Designing a minibinder for the GAT domain of Target of Myb protein 1

The target is the GAT domain of Target of Myb protein 1 from Dictyostelium discoideum.

Target sequence: SSSQPIKNQEISSIKGSTSVFNEMISFLNVEDEDPQENDLIKELFETCKQSQIRVKEMIESGSTNERDLNVLLKLNDEINNALNDHEACIK

Starting binder: NERERAKAALRRLQPLLQDYQDHQRDVEDGPNAESPEGQEILDLVAFLIEAAHILIEKAEERIPEAIRAERAQ

Backbone model:
Amino acid sequence: SSSQPIKNQEISSIKGSTSVFNEMISFLNVEDEDPQENDLIKELFETCKQSQIRVKEMIESGSTNERDLNVLLKLNDEINNALNDHEACIK
Amino acid sequence: NERERAKAALRRLQPLLQDYQDHQRDVEDGPNAESPEGQEILDLVAFLIEAAHILIEKAEERIPEAIRAERAQ
């Protein structure tokens, strides 16, 4: 937002964690690899979950303007999609 | 096939790695680098840079060795 550049940098970082996780899923969700044996997969999954917790906290704070709120809601949806895609590949 | 998925991953990951490195620089050079919030951002970005490097290495390992060997000859 116009008054909180640190929030914008935080949102950009969270978008990054989602993007890396999505690339990992697109690459490692082939049948010939077990994602549970990859420590990186576990770390990225946990990082993505922590990023979602932070996004939900920012949404719940109520101090966010409408434009930033829309960005956060979209980001939360993107994180949910990534986590759901990962679960679908495992199950 | 696995080779094509690895090539696609490289094409996507390399720009992402550059974006993360640029973002890291922006935060380090910015006014919030020393704040607790800025430090948490830098920790996350450093991890994303390392993760992207590892994924790039894993993708390169899946490109068949025959391609590298035949191009060298």
């Amino acid at each position: 937002s116009s008054s909180q550049p640190i929030k914008n940098q935080e949102i950009s970082s969270i978008k990054g964690s989602t993007s890396v996780f999505n690339e990992m899923i697109s690459f490692l969700n082939v049948e010939d690899e077990d994602p549970q044996e990859n420590d990186l997969i576990k770390e990225l999954f946990e990082t993505c979950k922590q990023s979602q917790i932070r996004v939900k906290e920012m949404i719940e704070s109520g101090s966010t303007n409408e434009r930033d709120l829309n960005v956060l809601l979209k980001l939360n949806d993107e994180i949910n999609n990534a986590l759901n895609d990962h679960e679908a590949c495992i199950k | 096939n696995e080779r094509e998925r690895a090539k696609a991953a490289l094409r996507r990951l390399q720009p992402l790695l550059q974006d993360y490195q640029d973002h890291q620089r922006d935060v380090e050079d910015g006014p919030n680098a020393e704040s607790p919030e800025g430090q948490e951002i830098l920790d996350l970005v450093a991890f994303l840079i390392e993760a992207a490097h590892i994924l790039i290495e894993k993708a390169e390992e899946r490109i068949p060795e025959a391609i590298r060997a035949e191009r060298a000859q």

All structures and binding outcomes here are computed predictions, untested by experiment.

Trial 1. The starting binder, our first parent sequence, gets tyrosine in place of both Arg12 and Ile41, and methionine in place of Leu55. Arg12 touches target Glu23, Ile41 meets target Ile6, Gln9 and Glu10, and Leu55 rests on target Met24 and Leu40. Predicted binding deteriorates sharply versus the parent sequence. No reliable pose emerges, so the contacts cannot show which change is responsible.

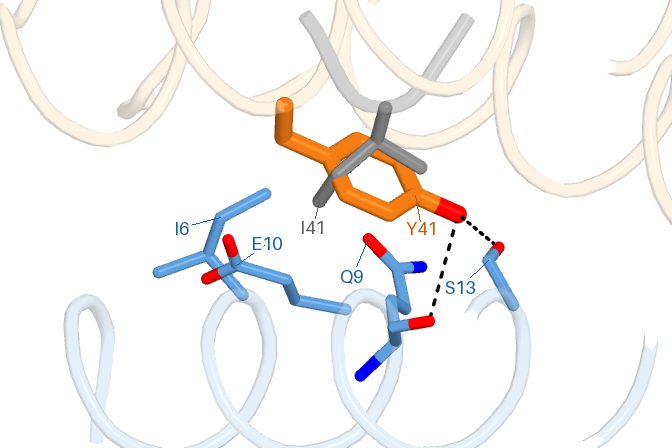
Tyrosine (orange) in place of Ile41 (gray), with target Ile6, Gln9, Glu10 and Ser13 (blue). In every panel, a dashed line is a polar contact in that particular model; only those that persist from model to model count as bonds in the text.

Trial 2. Lysine goes in place of Asp26, which grazes target Gln9, and glycine in place of Leu44, which lies against target Ser13. Predicted target engagement is reduced. Gly44 makes no lasting contact, and binder Leu16 leaves target Ser19. Glycine may both remove packing and loosen the second helix, though its effect is not isolated.

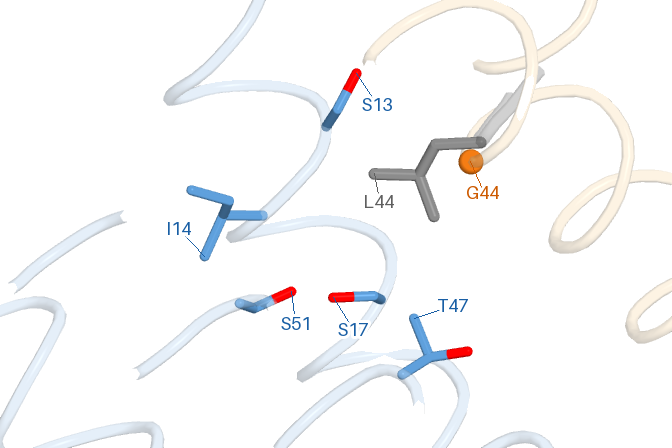
Glycine in place of binder Leu44, with target Ser13, Ser17 and Thr47.

Trial 3. Asparagine comes in place of Arg12, beside target Glu23, and histidine in place of Ala59, against target Phe27. Judged against the parent sequence, the modelled hold is looser. Asn12 hydrogen-bonds to target Glu23 and His59 still meets target Phe27, but binder Ala9 loses that ring. The missing positive charge or crowding at the ring could be the cost.

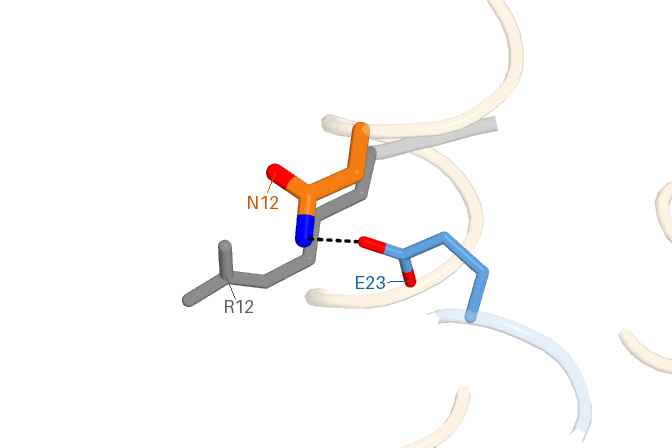
Asparagine in place of Arg12, with target Glu23.

Trial 4. The changes are alanine in place of Arg5, which skims target Ser26, Phe27 and Val30, and glutamine in place of Leu48, which covers target Gly16, Ser17 and Val20. Predicted binding holds steady, and as with any tie, the parent sequence stays. Ala5 touches target Val30, while Gln48 hydrogen-bonds to target Ser17 and the Ser13 backbone, perhaps offsetting lost nonpolar contact.

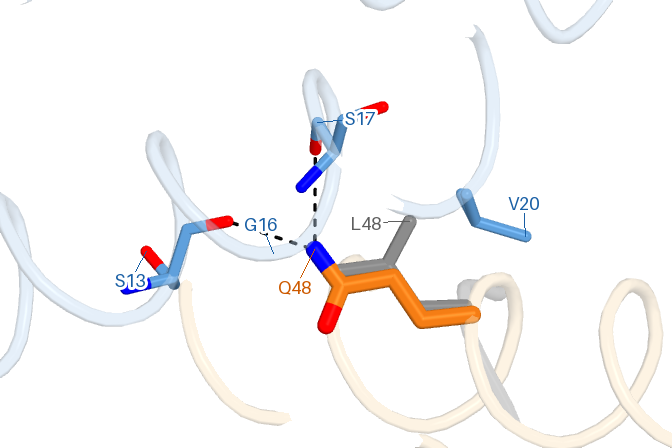
Glutamine in place of Leu48, with target Ser13, Gly16, Ser17 and Val20.

Trial 5. Alanine goes in place of Glu2, which has no stable target partner, and glutamate in place of Val27, which touches target Gln9. Computed engagement is greatly reduced. There is no dependable pose to inspect, though a charge may be unwelcome where valine sat.

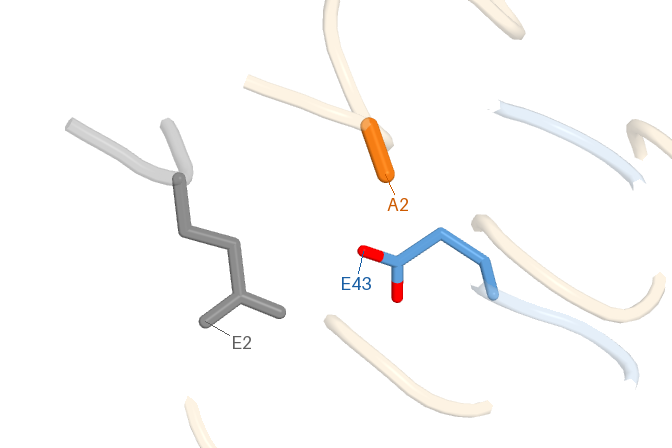
Alanine in place of Glu2, with target Glu43 and the old binder overlaid on the new pose.

Trial 6. The only change is valine in place of Ala6, a first-helix residue against target Phe27. The predicted hold is neither firmer nor looser. Val6 only brushes the ring and binder Ala9 leaves it, while binder Arg62 gains a salt bridge to target Glu31. These shifts may cancel out.

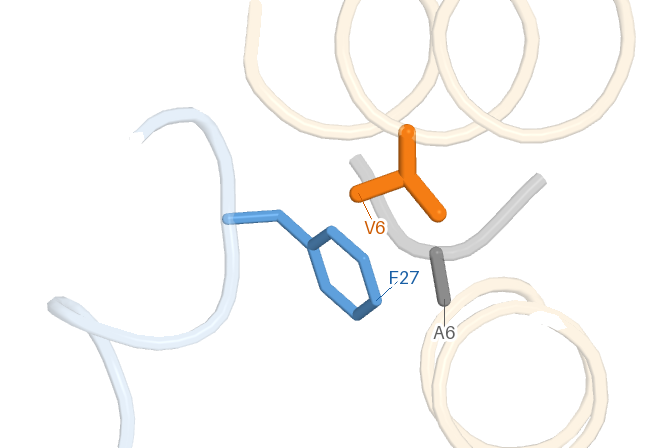
Valine in place of Ala6, with target Phe27.

Trial 7. Alanine comes in place of Pro15, which makes no regular target contact, and leucine in place of binder Glu37, which touches target Ile6. Predicted binding deteriorates badly. The pose is too uncertain to explain the drop or to pin it on either change.

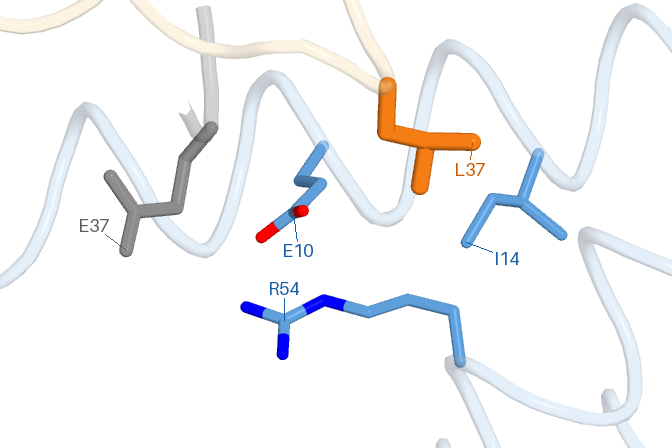
Leucine in place of binder Glu37, with target Glu10, Ile14 and Arg54 and the old binder overlaid on the new pose.

Trial 8. The first helix gets phenylalanine in place of Tyr20 and asparagine in place of His23. Tyr20 covers target Gly16 and Val20, hydrogen-bonding to the glycine's backbone. His23 touches target Gln9 and Ser12, and bonds to target Ser13 and the Gln9 backbone. Predicted engagement is greatly improved, and both changes enter the parent sequence. Phe20 keeps the packing, and Asn23 keeps only the backbone bond. Shedding polar groups that are costly to bury may help, but neither change can be credited alone.

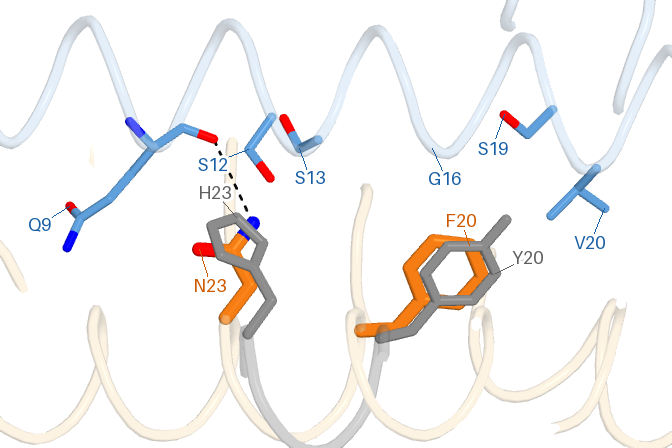
Asparagine in place of His23 and phenylalanine in place of Tyr20, with target Gln9, Ser13, Gly16 and Val20.

Trial 9. Alanine goes in place of Leu55, which rests on target Met24 and Leu40, and tyrosine in place of Arg62, which touches target Phe27, bonds to its backbone and pairs with target Glu37. Judged against the parent sequence, the modelled hold is looser. Ala55 retains only target Met24, and Tyr62 moves to target Val30 and Glu31. Lost nonpolar bulk and the lost salt bridge are both plausible causes.

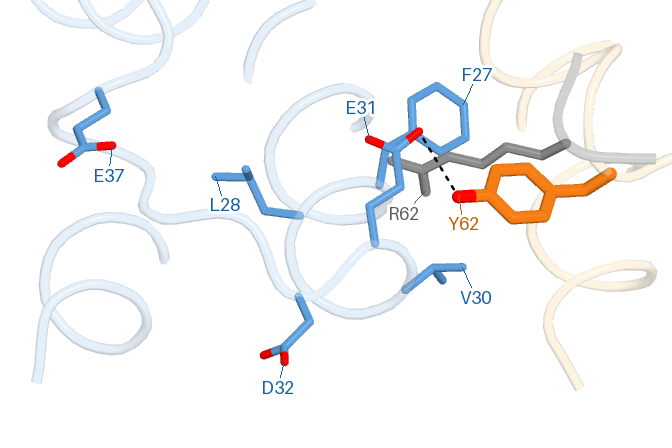
Tyrosine in place of Arg62, with target Phe27, Val30, Glu31 and Glu37.

Trial 10. Aspartate comes in place of Asn32, a loop residue on target Ile6, and glycine in place of Lys58, which touches target Phe27, Gln36 and Glu37 and pairs with target Asp34. Predicted binding probably deteriorates. Asp32 keeps its contact, but Gly58 scarcely reaches target Glu37, and binder Arg62 loses its salt bridge there. Weaker contact with this acidic patch, or a floppier helix, may be responsible.

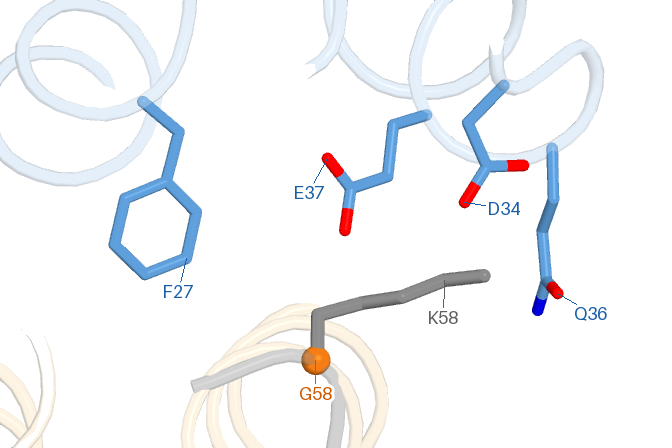
Glycine in place of Lys58, with target Phe27, Asp34, Gln36 and Glu37.

Trial 11. Leucine goes in place of Phe20, which covers target Gly16 and Val20. Computed engagement is slightly improved, and the change is kept. Leu20 only grazes those residues, while binder Leu16 now reaches target Val20. An aromatic ring seems dispensable here, perhaps because a neighbor can take up the packing.

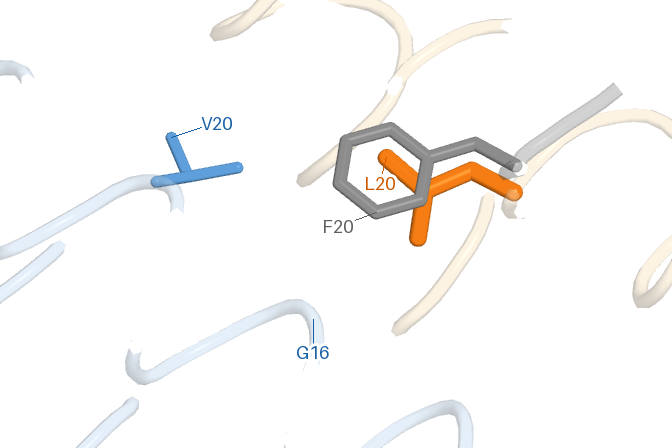
Leucine in place of Phe20, with target Gly16 and Val20.

Trial 12. Serine comes in place of binder Glu37, now without a steady partner, and methionine in place of Lys58, which touches target Phe27, bonds to target Gln36 and pairs with target Asp34 and Glu37. The predicted hold is about as firm as before. Ser37 brushes target Ile6, and Met58 keeps only target Phe27. Binder Ala9 and Ala59 return to that ring, possibly making up for the salt bridges.

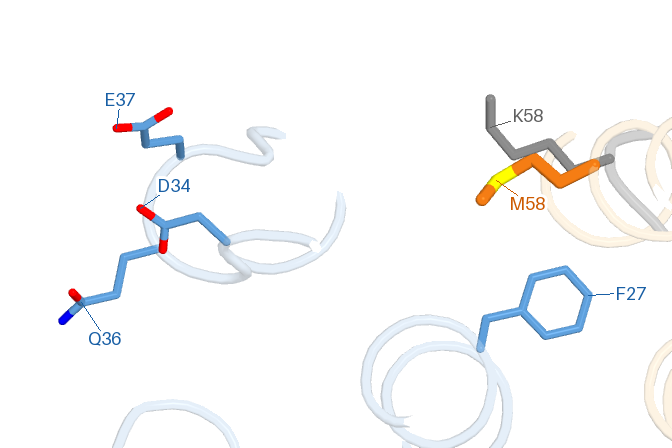
Methionine in place of Lys58, with target Phe27, Asp34, Gln36 and Glu37.

Trial 13. The second helix gets tryptophan in place of Ala51, which touches target Leu40. Predicted binding holds steady. Trp51 spreads across target Val20, Met24, Leu40, Ile41 and Leu44, but binder Phe47 and Ile54 lose target Leu40, and Lys58 loses its bridge to target Asp34. The large ring seems to gain contact at its neighbors' expense.

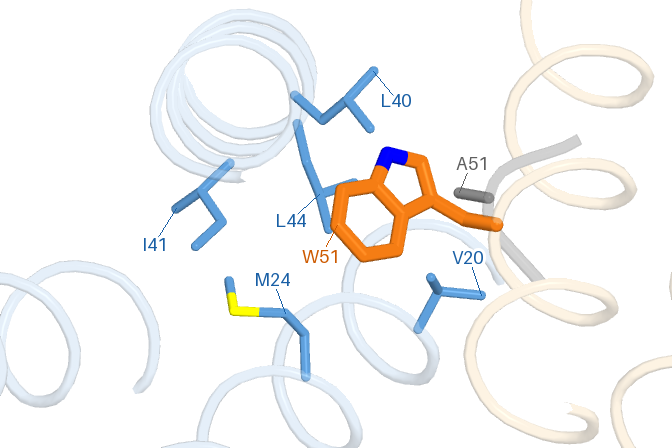
Tryptophan in place of Ala51, with target Val20, Met24, Leu40, Ile41 and Leu44.

Trial 14. Glutamine goes in place of binder Leu44, on target Ser13, and tryptophan in place of Leu48, on target Gly16, Ser17 and Val20. Modelled engagement is greatly reduced. Gln44 merely skims target Thr47, while Trp48 reaches target Ser17, Val20, Phe21, Leu44 and Thr47. The ring may wedge the helices apart, or the loss of leucine at binder position 44 may be the problem.

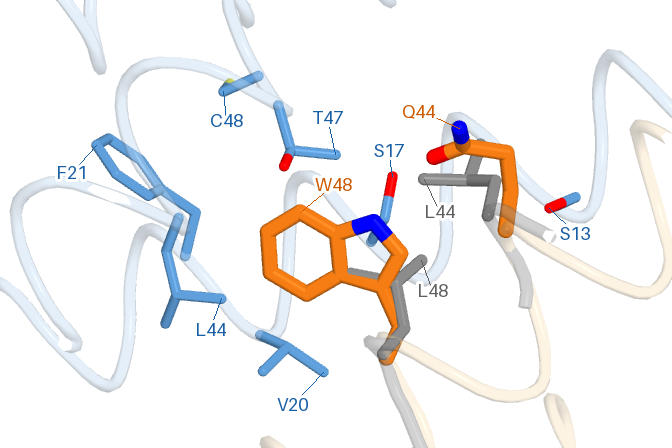
Tryptophan in place of Leu48 and glutamine in place of binder Leu44, with target Ser13, Ser17, Val20, Phe21 and Thr47.

Trial 15. Methionine in place of Lys58 now comes alone, at the position facing target Phe27, Asp34, Gln36 and Glu37. Judged against the parent sequence, the predicted hold is neither firmer nor looser. Met58 lies against target Phe27 and Glu37, and binder Ala9 and Ala59 again join the ring. A long side chain may matter more here than a charge.

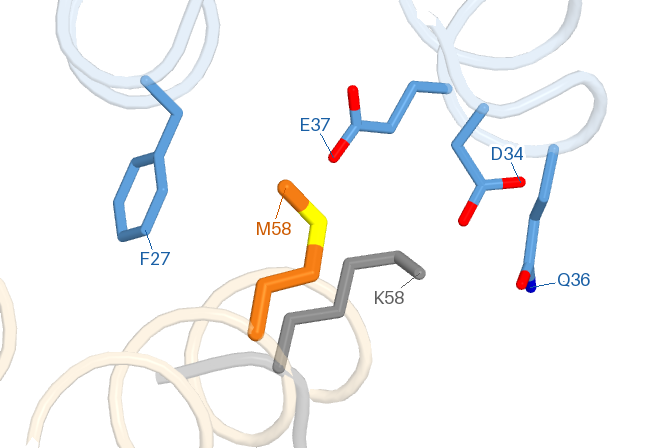
Methionine in place of Lys58, with target Phe27, Asp34, Gln36 and Glu37.

Trial 16. Phenylalanine goes in place of Leu20, leucine in place of binder Glu37, and threonine in place of Ala59. Leu20 grazes target Gly16 and Val20, the glutamate has no steady partner, and Ala59 brushes target Phe27. Predicted binding improves slightly, and all three are kept. Phe20 restores fuller packing, Thr59 stays peripheral, and Leu37 settles on target Ile6 and Glu10. That added nonpolar contact may help, though the same leucine accompanied the drop in trial 7, so context seems to matter.

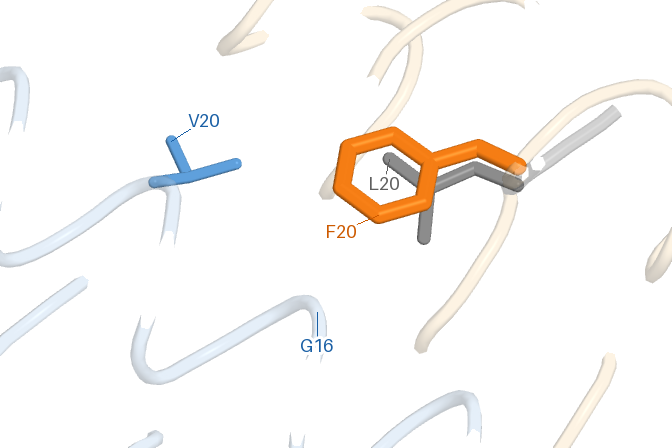
Phenylalanine in place of Leu20, with target Gly16 and Val20.

Trial 17. Asparagine comes in place of Asp29 and alanine in place of Pro64, neither in regular contact with the target. Computed engagement is slightly improved, and both are carried forward. The new residues also stay clear, while binder Lys58 bonds to target Gln36 and Arg62 to the backbone of target Phe27. Removing a proline may steady the second helix, but no direct contact explains the gain.

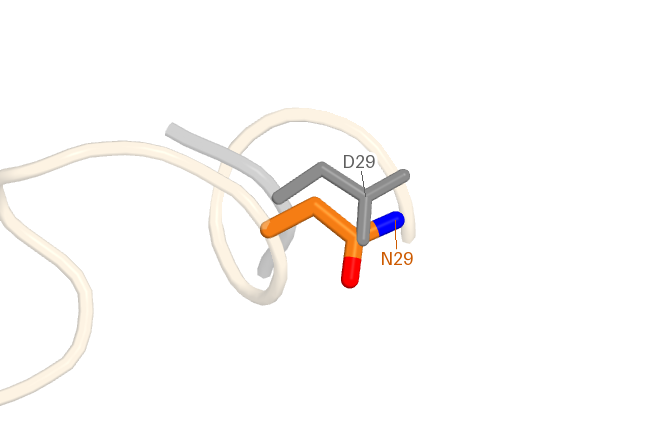
Asparagine in place of Asp29, with no target residue near enough to draw.

Trial 18. Lysine goes in place of Asp19 and glutamate in place of His53, both without lasting target contacts. The predicted hold is about the same. Neither new residue engages the target, which may be why the altered charges make little difference.

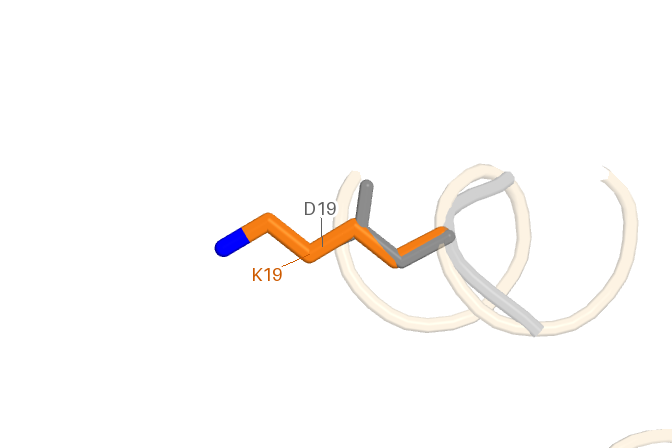
Lysine in place of Asp19, with no target residue near enough to draw.

Trial 19. Leucine comes in place of Val27, on target Gln9, and threonine in place of Lys58, which engages target Phe27, Asp34, Gln36 and Glu37. Predicted binding deteriorates versus the parent sequence. Leu27 keeps its contact, while Thr58 touches target Phe27 and hydrogen-bonds to target Glu37 but forms no salt bridges. Threonine may be too short, or the larger leucine may nudge its neighbors, since binder Ile41 loses target Gln9.

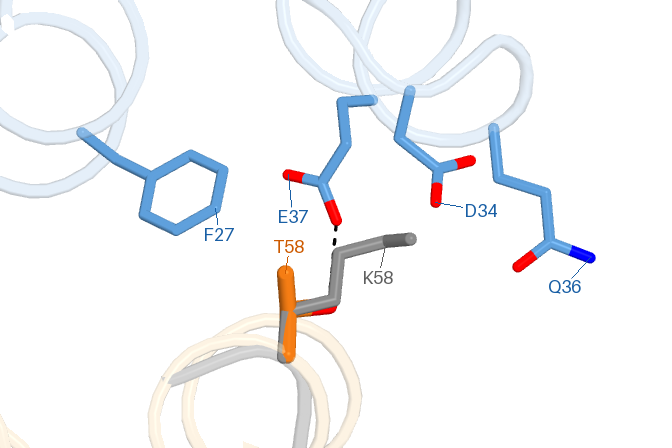
Threonine in place of Lys58, with target Phe27, Asp34, Gln36 and Glu37.

The best design comes from trial 17, with a confidently modelled interface and far better predicted binding than the start. It differs from the start by Phe20, Asn23, Asn29, Leu37, Thr59 and Ala64.

Final binder: NERERAKAALRRLQPLLQDFQDNQRDVENGPNAESPLGQEILDLVAFLIEAAHILIEKTEERIAEAIRAERAQ

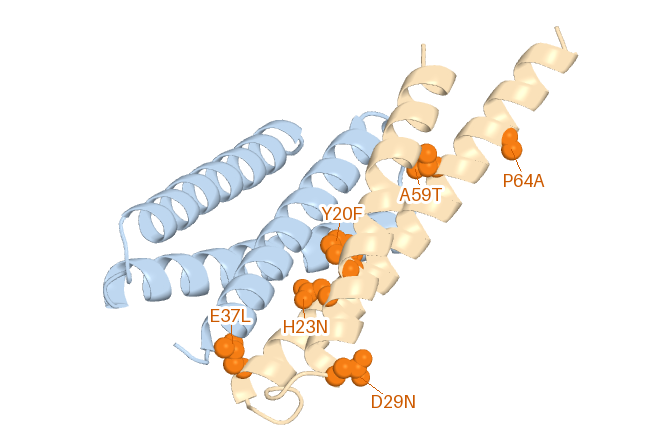
The final complex, with the target pale blue, the binder pale orange and side chains that differ from the start as orange spheres.

The predictions favor a largely nonpolar binder face. At one end, binder Val27, Asn32, Leu37 and Ile41 cover the patch formed by target Ile6, Gln9 and Glu10. In the middle, binder Phe20, Leu44 and Leu48 lie along target Ser13, Gly16, Ser17 and Val20. The largest predicted gain pairs phenylalanine at binder position 20, where leucine also serves, with asparagine at 23, bonded to the target backbone. Binder Phe47, Ile54 and Leu55 extend the nonpolar face over target Met24, Phe27, Leu40 and Leu44.

Around the edge, the predictions favor long side chains: binder Arg12 opposite target Glu23, Arg62 on target Phe27, and lysine or methionine at binder position 58. They give no reward for extra bulk alone at binder positions 6 and 51. They lean against glycine or glutamine at 44, tryptophan at 48, short residues at 55 and 58, glutamate at 27 and tyrosine at 41, although each of those binder changes was tried only alongside others.